# Editing a nanobody against acyl-CoA thioesterase

The target is acyl-CoA thioesterase from Bacteroidota.

Target sequence: MNKLTESKQILIRFSEVDSMSIVWHGSYVQYFEDAREAFGRKYGLTYQTYFDNGYYAPLVDMKFEFKHPLEYGDTARIEIEYIPVEAAKVIFQYRIYREKDNKLAATGSTIQVFLDSQYRLVLYSPEFYTEWKKKNNVL

Starting nanobody, numbered sequentially along the chain: QVQLQESGGGLVEAGGSLRLSCLGSGLTGPIDIMGWFRQAPGKEREFVASIYWDDGSTNYADSVKGRFTISRDNAKNTVYLQMSSLKPEDTAVYYCAGTFNLLRDVWGQGTQVTVSS

Predicted structure:
Amino acid sequence: MNKLTESKQILIRFSEVDSMSIVWHGSYVQYFEDAREAFGRKYGLTYQTYFDNGYYAPLVDMKFEFKHPLEYGDTARIEIEYIPVEAAKVIFQYRIYREKDNKLAATGSTIQVFLDSQYRLVLYSPEFYTEWKKKNNVL
Amino acid sequence: QVQLQESGGGLVEAGGSLRLSCLGSGLTGPIDIMGWFRQAPGKEREFVASIYWDDGSTNYADSVKGRFTISRDNAKNTVYLQMSSLKPEDTAVYYCAGTFNLLRDVWGQGTQVTVSS
């Protein structure tokens, strides 16, 4: 079974920090999204992929643990890993490291479910997703 | 700890009927959807039927439409699969599955259904 990962550099913007010049916790939502987008482009599992196959894949859970603050002026790296599951869900784990010393700054996870074109929760894995898992050897 | 317990499997002749039950226990949040999957020897697990807990609407795999009926008993947290006009190709282990509070996916242990010719 393959381990599917992607890495992306984060250049921290002034608008992403709070009054203490520490990255505001809400900014991490966007960092996770950027990581999912990078992952999706690498492995062919994007928002467009879901939509083209007649599905929506909204987030239903997000978790964050903040280990060490990131400050304005820091450069960080986010690493995302796909977590295989038999259920009709897409699960990712995330790790964010401060580049200068490779210190673990944050971790987290997200869970997406599938909705059909009528916005109803789907119990079974969509066929395109099952085929995607087989193609990437994570089934 | 949510648990699903199937019952009602067994041996039946082709053309016959069986009713499977699946009891949910340990529920600490809402049931979103429950359903049935099956797995024949050497084959992948396939979807059979599902029922939404809020309004009782149902979905069926094409292979079972018109022959199987899924239903629920809200008070007992139980889902049923009424199987009629059974064929040898319906032989499989049948699994109950459900999604609870959007996040918790639970599977039962499975119950064997064998349809003889």

All structures and binding effects described here are computed, not measured.

## The edge of CDR2 and the CDR3 loop

The first mutant, Ser57→Gly in CDR2, is predicted to boost binding over the starting design. Serine only grazes target Arg120, and glycine makes no lasting contact, but binder Ser50 now rests against target Leu123. The benefit may be indirect, with a more flexible loop letting its neighbours settle. This mutant becomes the template, the best design so far, on which new edits are made and judged.

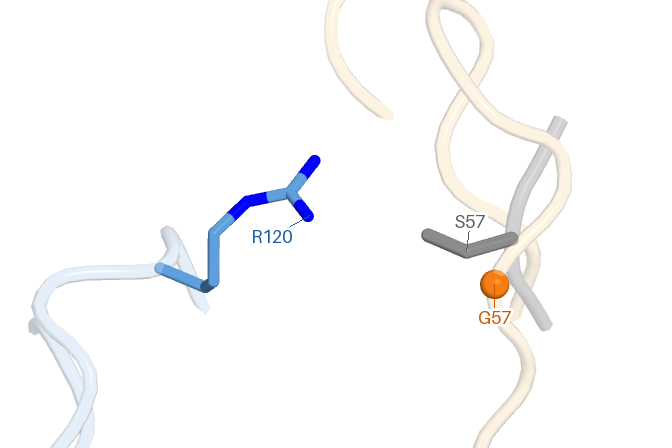
Ser57→Gly, with the old side chain in gray, the new residue in orange and target Arg120 in blue. Only one of the repeated predictions is pictured each time, with dashes for its possible hydrogen bonds; the text goes by what most predictions agree on, which may be fewer bonds.

Leu103→Gly in CDR3 is predicted to weaken binding greatly. Leucine covers target Val60, Asp61 and Ile111, whereas glycine offers only a backbone hydrogen bond to target Lys89. Binder Leu102 reaches Val60 but gives up its own bond to Lys89, and binder Glu44 loses its salt bridge to target Lys134. This largely nonpolar patch appears to need a side chain to cover it.

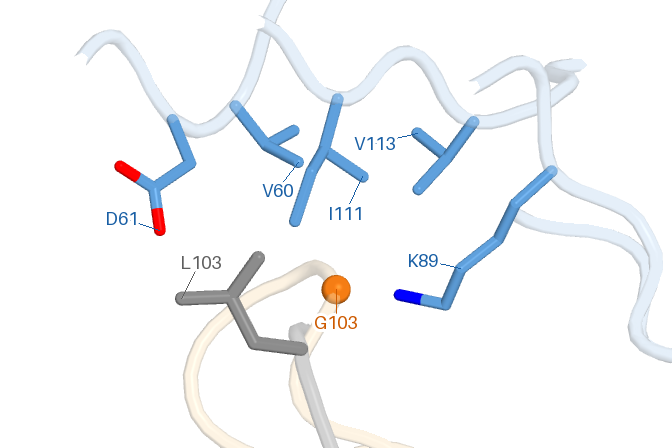
Leu103→Gly with target Val60, Asp61, Lys89, Ile111 and Val113.

For Gly98→Arg, at the base of CDR3, the predicted effect is negative. Glycine lies just within reach of target Leu123, while arginine finds no steady partner. Other contacts form, but binder Asp32 and Tyr52 stop packing against target Leu121, and the bridge to target Lys134 breaks. The long side chain seems to disturb its surroundings without contributing a contact itself.

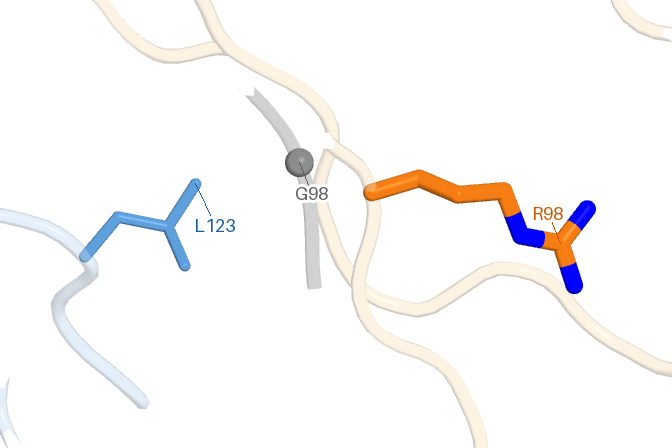
Gly98→Arg with target Leu123.

## The end of CDR1 and the loop aspartates

Gly35→Pro, at the end of CDR1, is predicted to be very harmful. The glycine brushes target Leu123, and with proline the nanobody cannot be placed reliably on the target, so there are no new contacts to compare. Proline restricts the backbone and removes an amide hydrogen, either of which could distort the local fold.

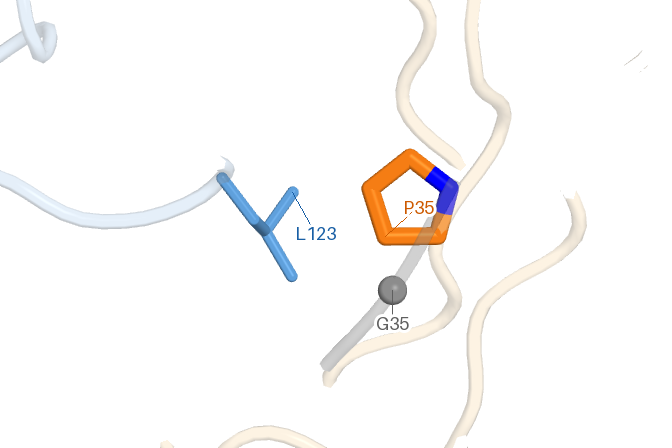
Gly35→Pro with target Leu123.

Asp105→Thr in CDR3 is predicted to diminish binding sharply. Aspartate lies against target Ala87 and Lys89 and forms a salt bridge with the lysine. Neutral threonine keeps only the alanine contact, and binder Leu103 also lets go of target Ile111. Since the two side chains are similar in size, the lost charge pairing is the likely cause.

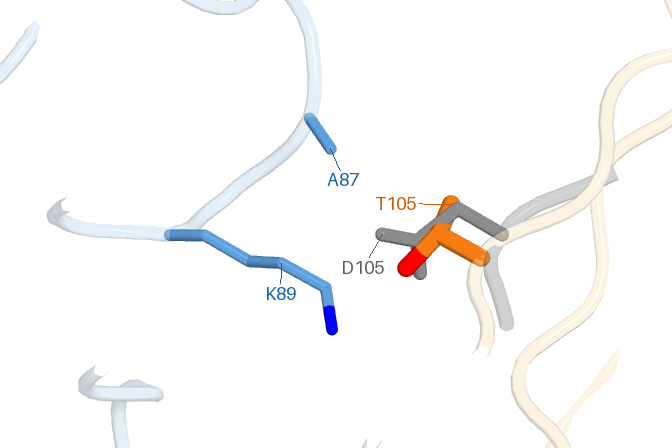
Asp105→Thr with target Ala87 and Lys89.

The predicted effect of Gly35→Glu is strongly negative. In place of glycine's light touch on target Leu123, there is again no dependable binding arrangement. Glutamate lacks proline's backbone constraints, which suggests that the problem they share is a lack of room.

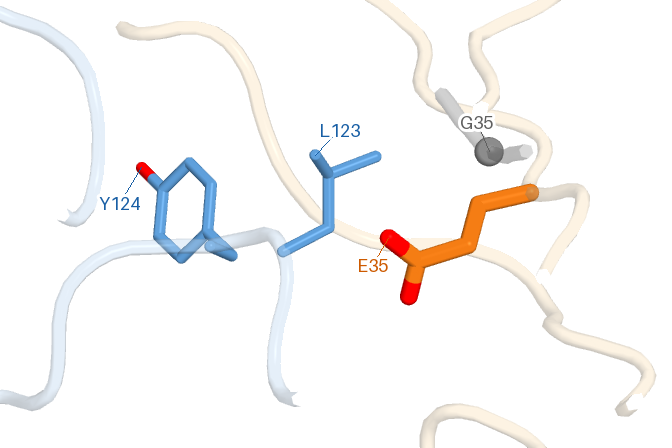
Gly35→Glu with target Leu123 and Tyr124.

In CDR2, Asp54→Tyr is predicted to weaken binding. Aspartate forms a salt bridge with target Arg120, whereas tyrosine makes no persistent contact. An aromatic ring can stack against arginine, but here a negative charge seems the better partner. The template still carries only Ser57→Gly.

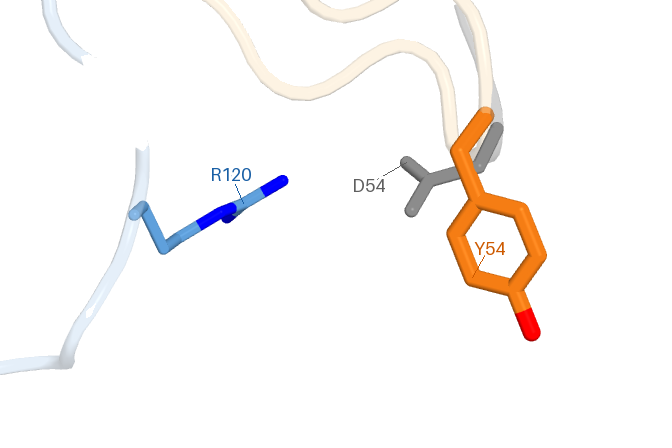
Asp54→Tyr with target Arg120.

## The base of CDR3 and neighbouring CDR1

Thr99→Phe in CDR3 is predicted to strengthen binding. Threonine contacts only target Leu121, while the ring spans target Ala88, Lys89, Leu121 and Leu123. Binder Ile33 also gains Leu121 and framework Trp107 gains target Ala87, although binder Leu103 loses target Ile111. Phenylalanine probably fills a nonpolar space bounded by the two target leucines and the lysine's hydrocarbon stem. The edit joins Ser57→Gly in the template.

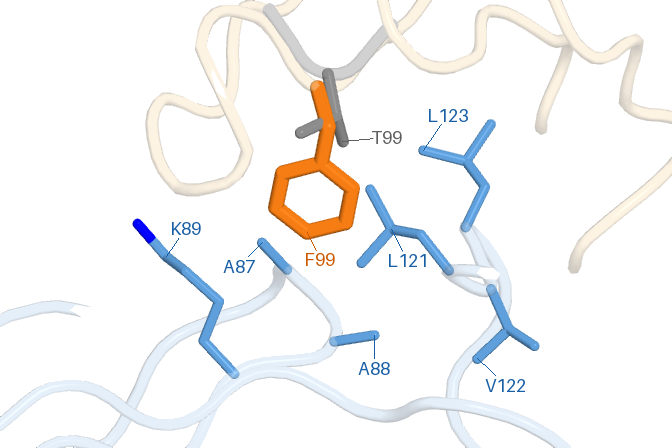
Thr99→Phe with target Ala87, Ala88, Lys89, Leu121, Val122 and Leu123.

Nearby in CDR3, Ala97→Phe is predicted to be harmful. Alanine scarcely reaches target Leu123, while phenylalanine presses against both that residue and target Ala87. However, binder Trp107 loses its own contact with Ala87, so the ring may be competing for space that is already well used.

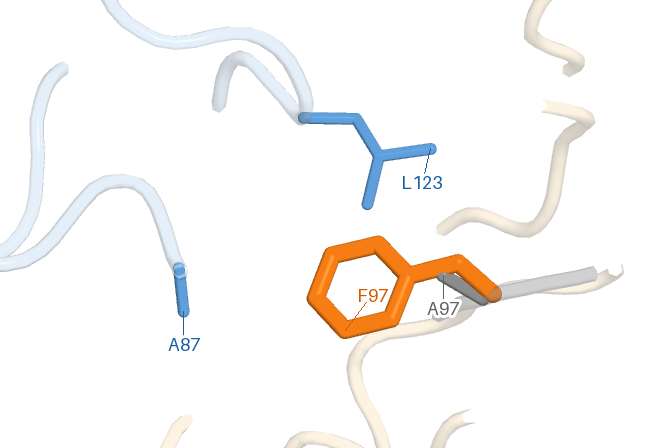
Ala97→Phe with target Ala87 and Leu123.

A double mutant, Ile33→Leu in CDR1 with Asp105→Gly in CDR3, is predicted to diminish binding greatly. Leucine keeps isoleucine's contacts with target Leu121 and Leu123, but glycine loses target Ala87 and the salt bridge to target Lys89. The nanobody shifts, also breaking its bridge to target Lys134. The earlier threonine mutant points to the missing aspartate, though the effects of these two edits cannot be separated.

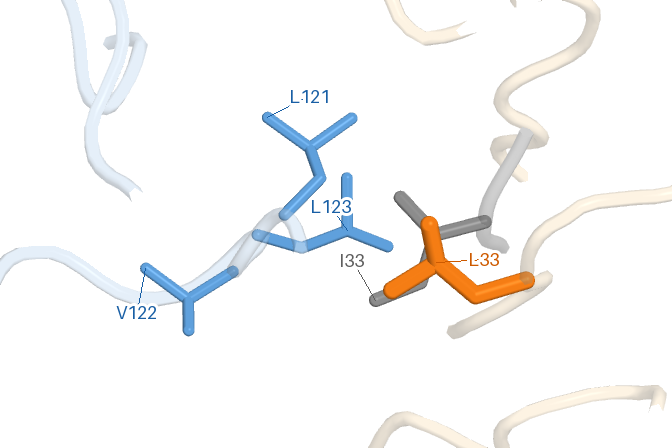
Ile33→Leu with target Leu121, Val122 and Leu123.

Gly98→Tyr has a negative predicted effect. Glycine's marginal contact with target Leu123 disappears, and the ring finds no stable substitute. The nanobody moves so that its Glu44 leaves target Lys134 for target Glu86, while its Arg45 loses a salt bridge to Glu86 and its Asp32 leaves target Leu121. Bulk here appears to displace the binder.

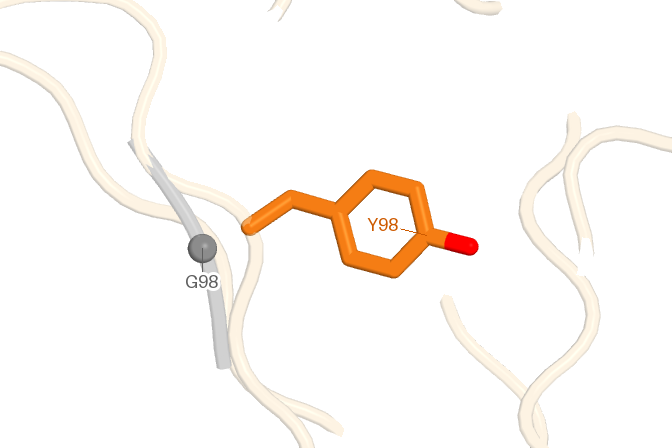
Gly98→Tyr, with the template superimposed on the mutant's pose.

Together, Asp32→Ser in CDR1 and Ala97→Leu in CDR3 are predicted to be highly harmful. Serine retains only a trace of aspartate's contact with target Leu121. Leucine meets target Leu123 more fully than alanine does, but binder Phe99 loses target Ala88, and binder Trp107 exchanges target Ala87 for Glu86. Lost packing at position 32 and crowding at 97 could both contribute.

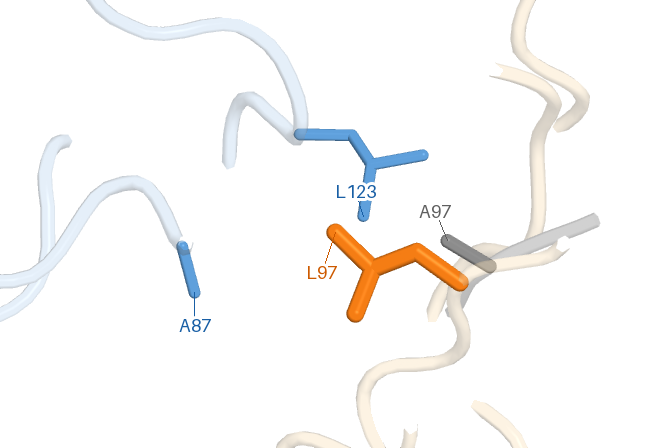
Ala97→Leu with target Ala87 and Leu123.

Gly98→Phe is predicted to diminish binding. Like tyrosine, phenylalanine gives up glycine's slight contact with target Leu123 and shifts the nanobody, breaking the same salt bridges to target Lys134 and Glu86. Tyrosine's hydroxyl is therefore an unlikely cause, and size is what both rings share with arginine.

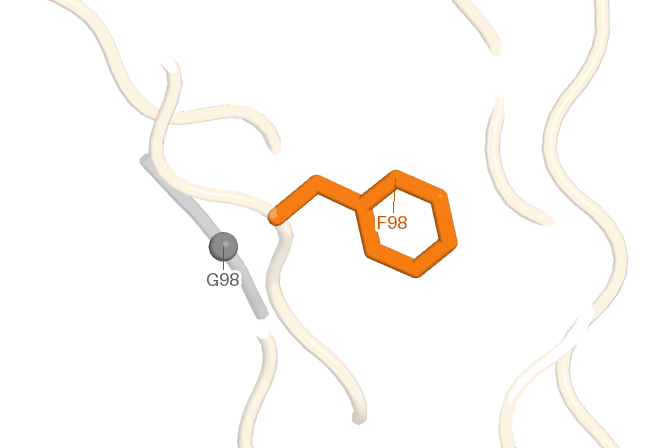
Gly98→Phe, with the template superimposed on the mutant's pose.

Back in CDR1, Gly35→His is predicted to weaken binding severely. Glycine sits at the fringe of target Leu123, and histidine leaves no trustworthy model of the complex. Proline, glutamate and histidine differ widely in chemistry, so their shared outcome suggests a tight space.

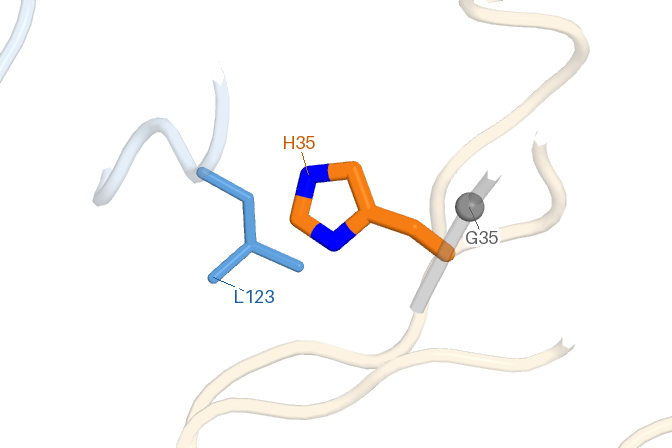
Gly35→His with target Leu123.

For Ala97→Glu, the predicted effect is negative. Glutamate extends onto target Leu123, which alanine only skims, and binder Trp107 again loses target Ala87. A charge beside leucine may be costly, but crowding better explains why every larger residue tried here disrupts the same tryptophan contact.

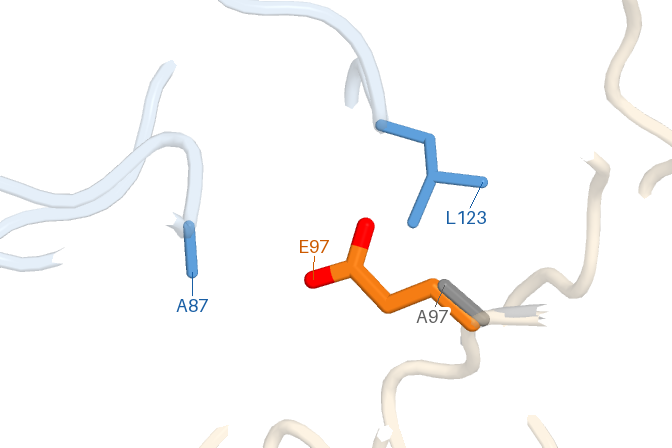
Ala97→Glu with target Ala87 and Leu123.

## The middle of CDR3

Phe100→Val combined with Asn101→Asp is predicted to be helpful. Neither position holds a steady contact with the target, before or after. Elsewhere, binder Trp107 gains target Glu86, while binder Ile33 and Phe99 lose target Leu121 and Ala88, respectively. These contacts do not explain the improvement, and neither edit can be credited alone. Both enter the template.

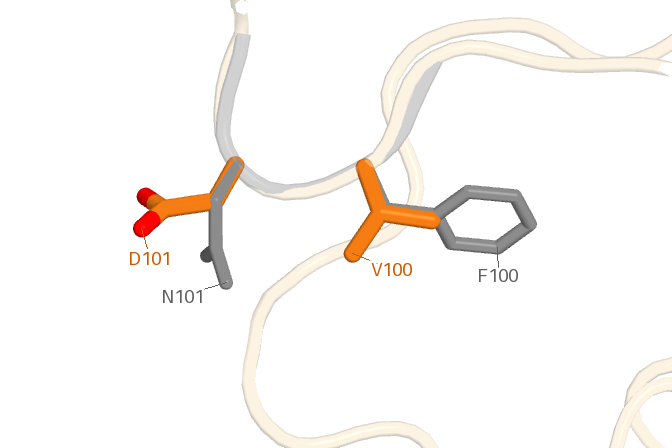
Phe100→Val and Asn101→Asp in close-up.

## The interface as a whole

The best design carries Ser57→Gly, Thr99→Phe, Phe100→Val and Asn101→Asp. Together, these edits are predicted to strengthen binding greatly over the starting nanobody, and the interface is modelled with confidence.

Final sequence: QVQLQESGGGLVEAGGSLRLSCLGSGLTGPIDIMGWFRQAPGKEREFVASIYWDDGGTNYADSVKGRFTISRDNAKNTVYLQMSSLKPEDTAVYYCAGFVDLLRDVWGQGTQVTVSS

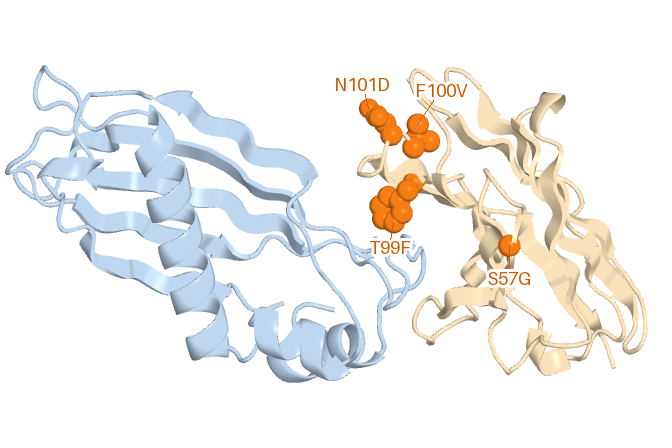
The final complex, with the target in pale blue, the binder in pale orange and side chains that differ from the start as orange spheres.

The predictions favor a binder that covers target Leu121 and Leu123 with nonpolar side chains, notably Phe99, supported by Ile33, Phe37 and Leu102. Binder Leu103 provides hydrophobic cover near target Val60, while Trp107 lies against target Glu86 and Ala87. The best design also keeps Asp32 against target Leu121, Phe47 against target Tyr124, and a hydrogen bond from Tyr52 to the target's Leu121 backbone, although none of these is tested alone.

Around this core, the predictions favor acidic residues facing the target's positive charges: binder Asp105 for Lys89, Asp54 and Asp55 for Arg120, and Glu44 for Lys134. Away from direct contact, they prefer Gly57 and the Val100 and Asp101 pair in the binder.

They disfavor removing the charge at binder position 54 or 105, stripping the side chain from Leu103, or replacing Gly35, Ala97 or Gly98 with bulky residues. Those three small residues hardly contact the target, yet they seem to leave the room that the rest of the interface needs.